# Designing a minibinder for barstar

Our target is barstar, the barnase inhibitor, from Micromonospora.

Target sequence: MDLTDCLERVLELRNAPLPRTDAAVSTEGGPGYLVLDLSTSEAFWEDRSQANEVWDQFSQDFLGLTEALGGVWGPAESIDLSPVLDRAMRGEAVPALAGVLSNFVPSVSAWRFEDRSVCVGVGQWDSELPVVLVAAAGEL

Starting minibinder: VEEEEEEEEGGRFRRIYEHRLEVLEEAEEEAKDSDDPEAAAIVRQLKLNIAFFLARYAKYAKERQ

Co-folded model of the target and the binder:
Amino acid sequence: MDLTDCLERVLELRNAPLPRTDAAVSTEGGPGYLVLDLSTSEAFWEDRSQANEVWDQFSQDFLGLTEALGGVWGPAESIDLSPVLDRAMRGEAVPALAGVLSNFVPSVSAWRFEDRSVCVGVGQWDSELPVVLVAAAGEL
Amino acid sequence: VEEEEEEEEGGRFRRIYEHRLEVLEEAEEEAKDSDDPEAAAIVRQLKLNIAFFLARYAKYAKERQ
């Protein structure tokens, strides 16, 4: 992980324009939220023997990034997204970014601002797919 | 550590995707019988979430190449 690059990209999310309410969904976001892949591992389509080591590496990168952002924005709030996934799967309304992240991210480090939250987390969509270090902005 | 092997054995994407489709189907049926704008908003939120789900899967499938 290039910590300086990741830090700069997350800091830019504080002021990045969020897609409008009528925006199309893309790999980078949807109405009211942005989601960036800061780092993406190899996939595990054929061999998952390295998955625990990859998760450990991405978790270390996440912790280092969270600490660096803490120096700029103050201490993060840790947010468990499992309850959000449960609510969404029951058909309940949830905040848009939280709902999207809950699909693949167990928890995030988040900073709340007047007009948005910015967060970072480690996720994986499925055991065959890459582990990702993500940064996001929107409503949590 | 052998935690959460059921989740790591695959199928998490399919389970969540299929369940969200079921939830969407139920929400669409409820909205059909209701004038409540919140019912329509829930349907829209579910559709947008599913769209993001599919966009990201397609992205990672291309990166396999």

All structures and binding effects here are model predictions, and experiments might show otherwise.

## Round 1: R14N

We begin with R14N, in the binder's second helix, where Arg14 only grazes the target's Asp126. The variant is predicted to bind about as well as its parent, the starting design, which we keep. Asn14 makes no lasting contact, so this position probably contributes little.

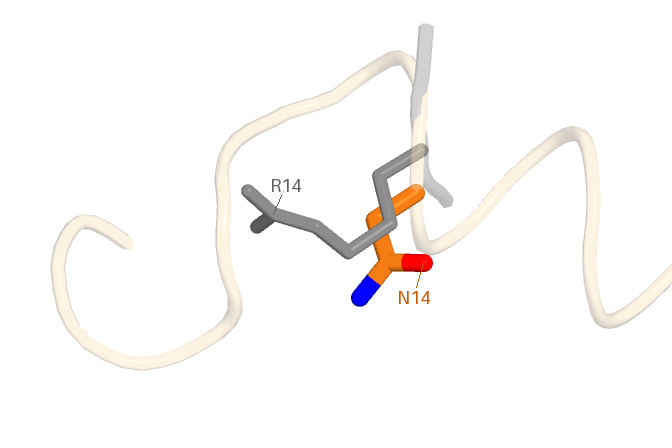
R14N, with no target residue near enough to draw; close-ups show old side chains in gray, new ones in orange and the target in blue. Here and below, any dashes link polar atoms that lie close in one sampled model; the text counts only contacts that most of the models share.

## Round 2: F52L and Y60H

Both replacements fall in the third helix. Phe52 nestles among the target's Val25, Thr27, Tyr33, Val35, Val100 and Trp125. Tyr60 hydrogen-bonds to the target's Asp37 and lies against Trp125, Pro130 and Val132. The predicted change in binding is a large decrease. No reliable pose emerges, though shrinking both aromatics plausibly leaves hydrophobic surface uncovered.

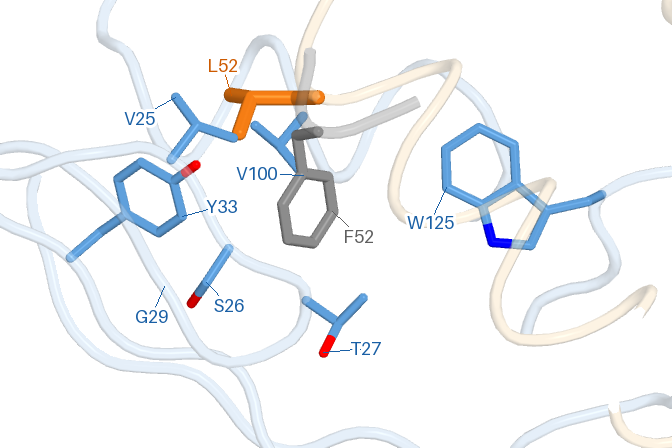
F52L among target residues including Val25, Tyr33, Val100 and Trp125.

## Round 3: F13Y and E63Q

Phe13, in the second helix, rests on the target's Asp126 and bonds to it through the backbone. Glu63, in the third, has no regular partner. I'd call this pair a predicted loser for binding. The pose is uncertain, so we can't tell whether the added hydroxyl or the removed charge matters.

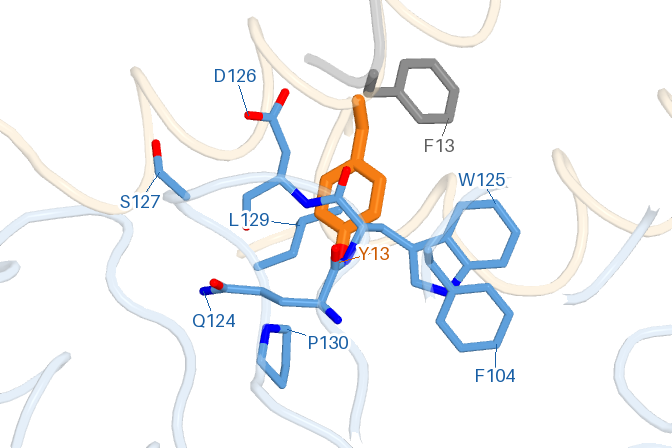
F13Y, overlaid on the parent's pose, near the target's Trp125, Asp126 and Ser127.

## Round 4: Q45E and R64A

In the third helix, Gln45 hydrogen-bonds to the backbone of the target's Val94, while Arg64 lies on Trp45 and forms a salt bridge with Glu46. Predicted affinity turns out lower. We have no dependable pose, but glutamate lacks glutamine's hydrogen-bond donor and alanine can't form a salt bridge. Either could matter.

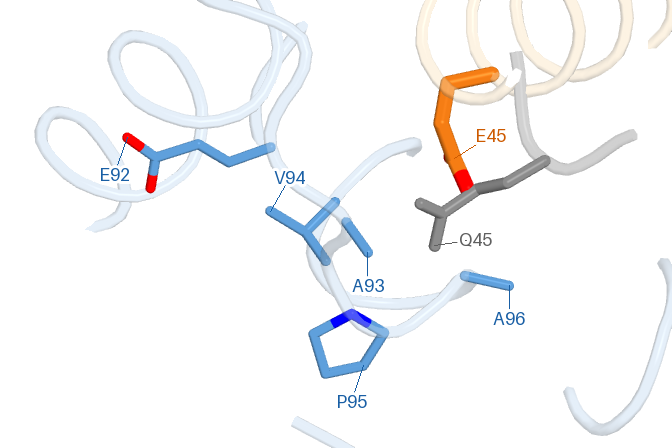
Q45E beside the target's loop from Glu92 to Ala96.

## Round 5: F52V and A55Q

Now we replace Phe52 in its hydrophobic pocket, along with Ala55, which touches the target's Thr27 one turn away. Relative to the parent, modelled binding deteriorates. Again the pose is unsettled. Valine may underfill the pocket and suits helices poorly, or glutamine may crowd the target's loop.

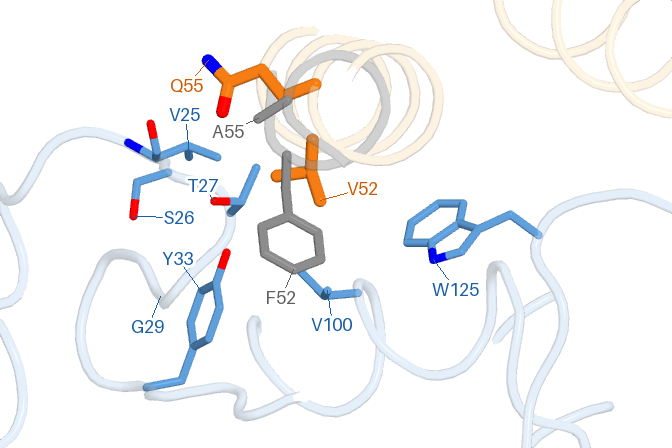
F52V and A55Q near the target's Val25, Thr27, Tyr33 and Trp125.

## Round 6: Y60P and R64H

These replace the binder's contacts with the target's Asp37 and Trp125, at Tyr60, and with Trp45 and Glu46, at Arg64. With both present, the binder's hold is expected to loosen. No convincing pose appears. Proline could disrupt the helix, and histidine is a shorter, mostly uncharged substitute for arginine.

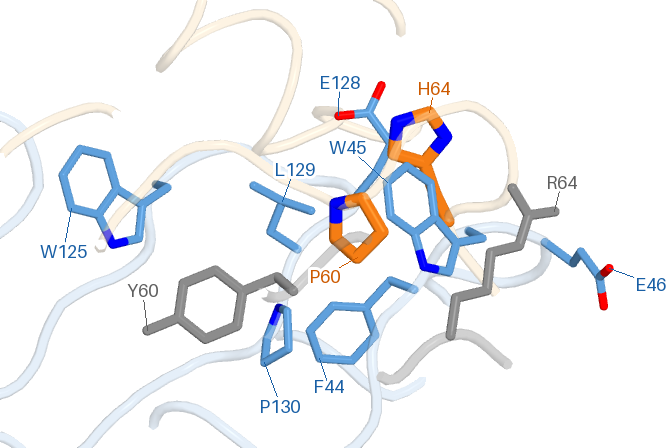
Y60P and R64H, overlaid on the parent's pose, near the target's Trp45, Glu46 and Trp125.

## Round 7: R20H

Arg20, in the second helix, hydrogen-bonds to the target's Asn103. The R20H variant is predicted to be a better binder, and becomes our parent. His20 keeps that bond and also leans on the target's Met89. A compact ring probably serves both neighbors better than a long, flexible chain.

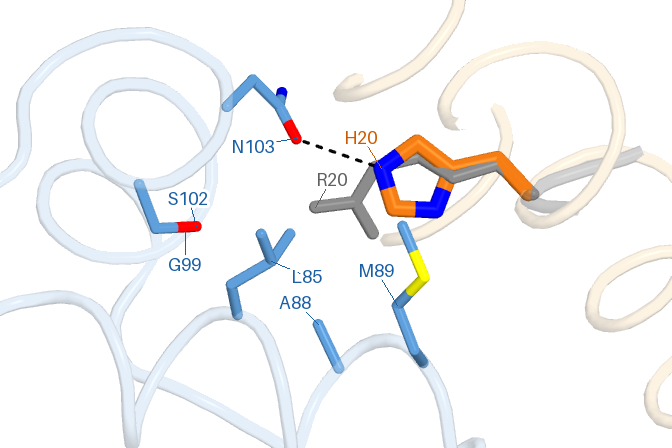
R20H with the target's Leu85, Met89 and Asn103.

## Round 8: G11E, F52W and Y60A

Gly11, in the binder's first loop, makes a backbone hydrogen bond to the target's Asp126. Phe52 occupies the pocket, and Tyr60 bonds to Asp37 and covers Trp125. The computed change in binding is a steep drop. Without a trustworthy pose, we can only list suspects: charge repulsion near Asp126, an oversized indole, or the loss of Tyr60's ring.

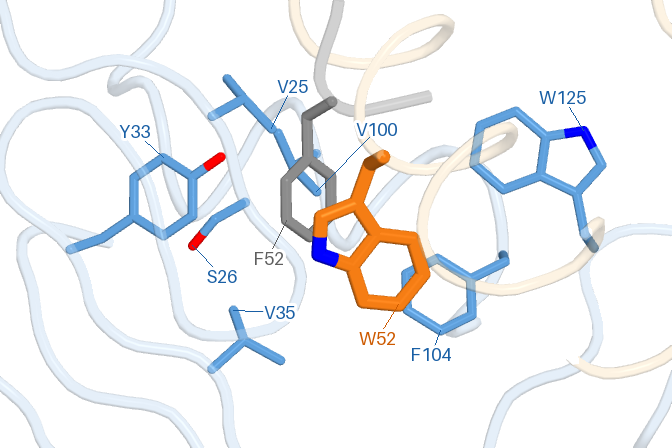
F52W among the target's Val25, Tyr33, Val100 and Trp125.

## Round 9: F52Y and A61M

Phe52 currently touches the target's Val25, Tyr33, Val35, Val100 and Trp125, while Ala61, further along the helix, just brushes Trp45. I'd call this pair a big predicted winner, and we carry both forward.

Tyr52 retains most of that packing, reaches the target's Ser26 and Thr27, and hydrogen-bonds to Thr27's backbone, while the binder's Arg56 gives up its bonds to the target's backbone. Met61 settles against Trp45. Tyrosine seems suited to a greasy pocket with a polar rim, but we can't divide the credit.

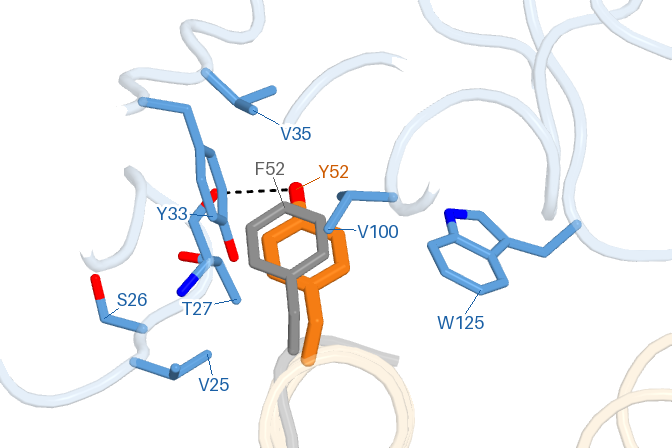
F52Y with the target's Ser26, Thr27, Tyr33 and Trp125.

## Round 10: R12K and R56E

Arg12, in the second helix, hydrogen-bonds to the target's Asn103 backbone and Asp126. Arg56, in the third, pairs with Asp37 and lies on Trp125. Affinity comes out lower in the prediction. Lys12 trades Asn103 for the backbone of Gln124. Glu56 still touches Trp125 but loses the salt bridge, and placing an acid near Asp37 is a likely cost.

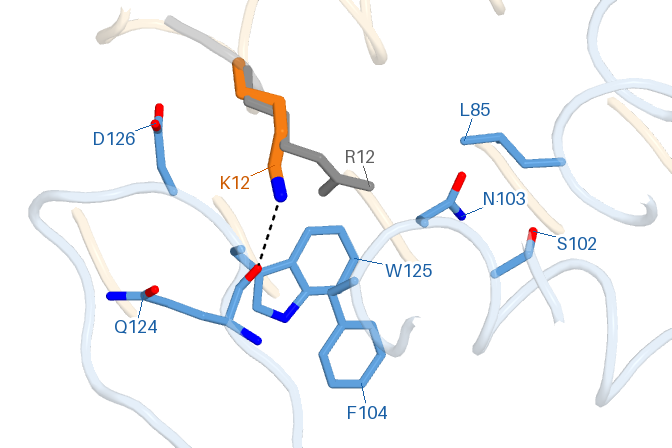
R12K near the target's Asn103, Gln124 and Asp126.

## Round 11: V23W and I42Q

Val23, in the second helix, meets the target's Met89, and Ile42, in the third, meets Gly91. Against the parent, predicted binding deteriorates sharply. The binder can't be placed with confidence. Tryptophan may be too bulky, or glutamine too polar, for these close contacts.

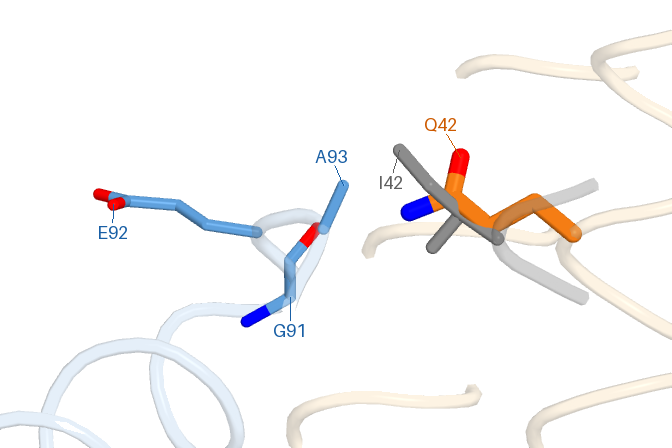
I42Q, overlaid on the parent's pose, beside the target's Gly91, Glu92 and Ala93.

## Round 12: H19F, F53Y and R56G

His19, in the second helix, touches the target's Met89 and bonds to its backbone. Phe53, in the third, sits against Asn103 and Trp125, and Arg56 pairs with Asp37. Given all three replacements, the modelled hold loosens greatly.

Phe19 and Tyr53 keep their packing, but position 19's hydrogen bond, the salt bridge and Tyr52's bond to the target's Thr27 all disappear. I suspect glycine, which also destabilizes helices, though it isn't tested alone.

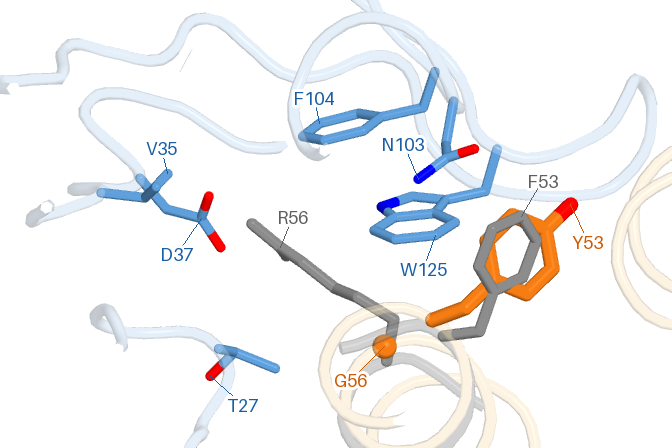
R56G and F53Y near the target's Asp37, Asn103 and Trp125.

## Round 13: Q45L, R56S and R64Y

Gln45 bonds to the target's backbone at Glu92 and Val94, Arg56 pairs with Asp37, and Arg64 rests on Trp45. This variant is predicted to bind worse than the parent. Leu45 touches the target's Ala96, Ser56 still meets Trp125, and Tyr64 covers Ala43 and Trp45. That packing apparently can't repay the lost hydrogen bonds and salt bridge.

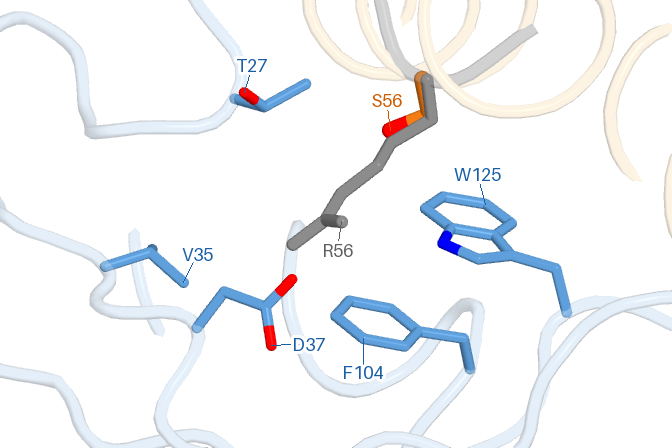
R56S near the target's Thr27, Asp37 and Trp125.

## Round 14: G11F

Here only Gly11 changes, the loop residue whose backbone bonds to the target's Asp126. The predicted effect on binding is a large decrease. Phe11 keeps the bond, although the binder's Phe13 stops packing on Asp126. Those contacts don't explain so big an effect.

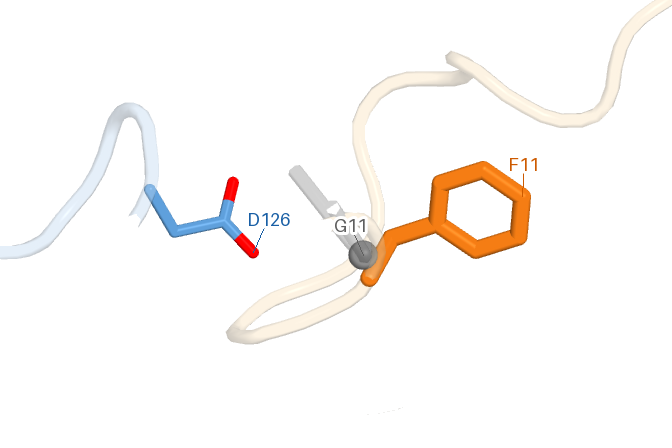
G11F beside the target's Asp126.

## Round 15: E8A, F53M and Y57A

Neither Glu8, in the first helix, nor Tyr57, in the third, keeps up any target contact. Phe53 touches the target's Asn103 and Trp125. I'd call this trio a predicted winner, and it becomes the parent.

Met53 keeps the same partners, and neither alanine engages the target. Tyr52 picks up the target's Val35, while His19 loses its bond to Met89. Flexible methionine may let the helix seat better, or the alanines may stabilize the fold.

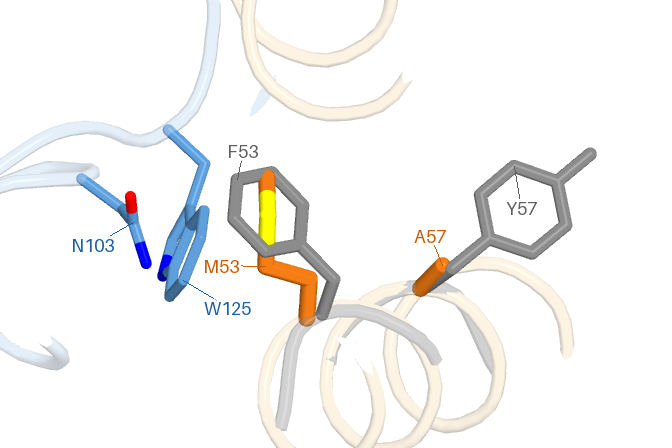
F53M and Y57A with the target's Asn103 and Trp125.

## Round 16: G11L

We return to Gly11 and its backbone bond to the target's Asp126. Predicted affinity is essentially unchanged, and the parent stays. Leu11 merely skims Asp126, so that bond looks dispensable. Why leucine is tolerated when phenylalanine isn't remains unclear, and their parents differ.

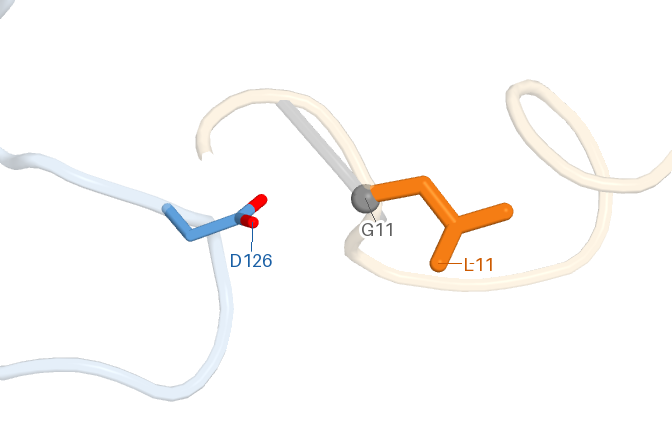
G11L beside the target's Asp126.

## Round 17: I42V

Ile42 lies along the target's loop at Gly91, Glu92 and Ala93. Relative to the parent, computed binding stays about level, so we keep isoleucine. Val42 loses Glu92 but holds the others, suggesting that a slightly smaller branched side chain suffices.

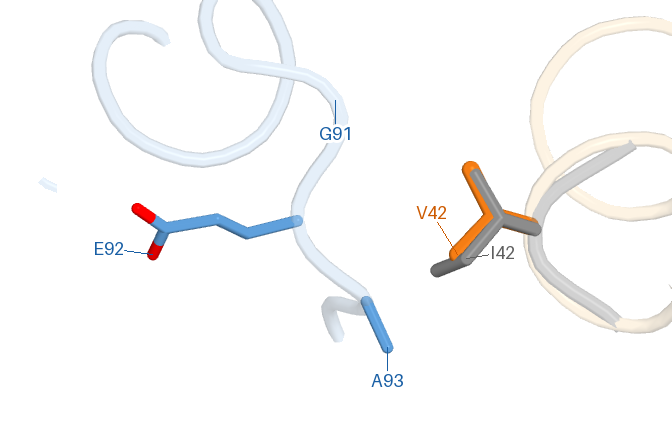
I42V against the target's Gly91, Glu92 and Ala93.

## Round 18: Y52K

Tyr52 fills the pocket between the target's Val25, Tyr33, Val100 and Trp125, and bonds to Thr27's backbone. With Y52K in place, the hold is predicted to loosen drastically. No credible pose remains. Lysine probably sacrifices the ring's packing while bringing a charge into hydrophobic surroundings.

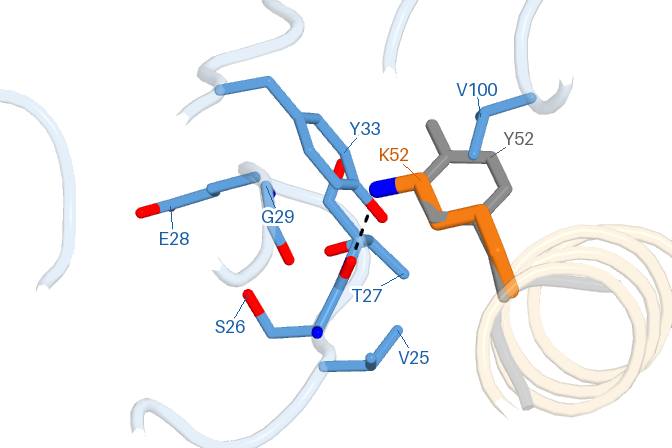
Y52K near the target's Val25, Thr27, Tyr33 and Val100.

## What this target wants

The best design comes from round 15 and carries E8A, R20H, F52Y, F53M, Y57A and A61M. Its modelled interface is confident, and it is predicted to bind far better than the start.

Final sequence: VEEEEEEAEGGRFRRIYEHHLEVLEEAEEEAKDSDDPEAAAIVRQLKLNIAYMLARAAKYMKERQ

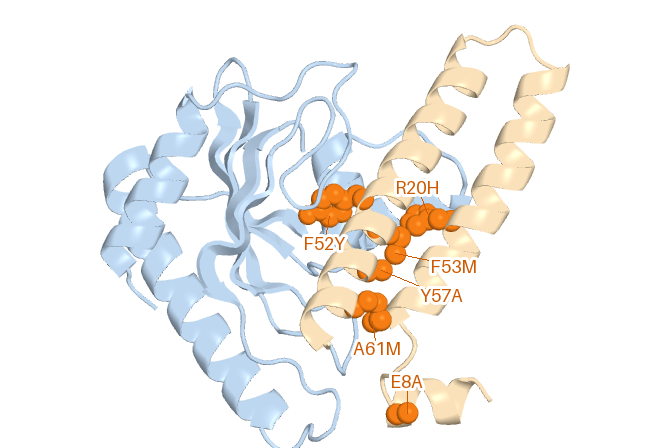
The final complex, with the target pale blue, the binder pale orange and side chains changed from the start as orange spheres.

The predictions favor a third helix anchored by tyrosine at 52, its ring in the pocket and its hydroxyl available to the target's Thr27 backbone. Around the target's Trp125, they favor methionine at 53, an aromatic at 60 and arginine at 56, which also pairs with Asp37. Most of this evidence comes from combined replacements.

Elsewhere, the favored binder uses His20 and Asn49 to hydrogen-bond to the target's Asn103, and Gln45 and Arg12 to bond to its backbone. Phe13 rests on the target's Trp125 and Asp126, Ile16 and Val23 cover Met89, and isoleucine or valine serves at 42.

The predictions argue against lysine at 52 and phenylalanine at 11. More tentatively, they discourage changing the size of the ring at 52, giving up Arg56 or Tyr60, and putting glycine or proline into that helix.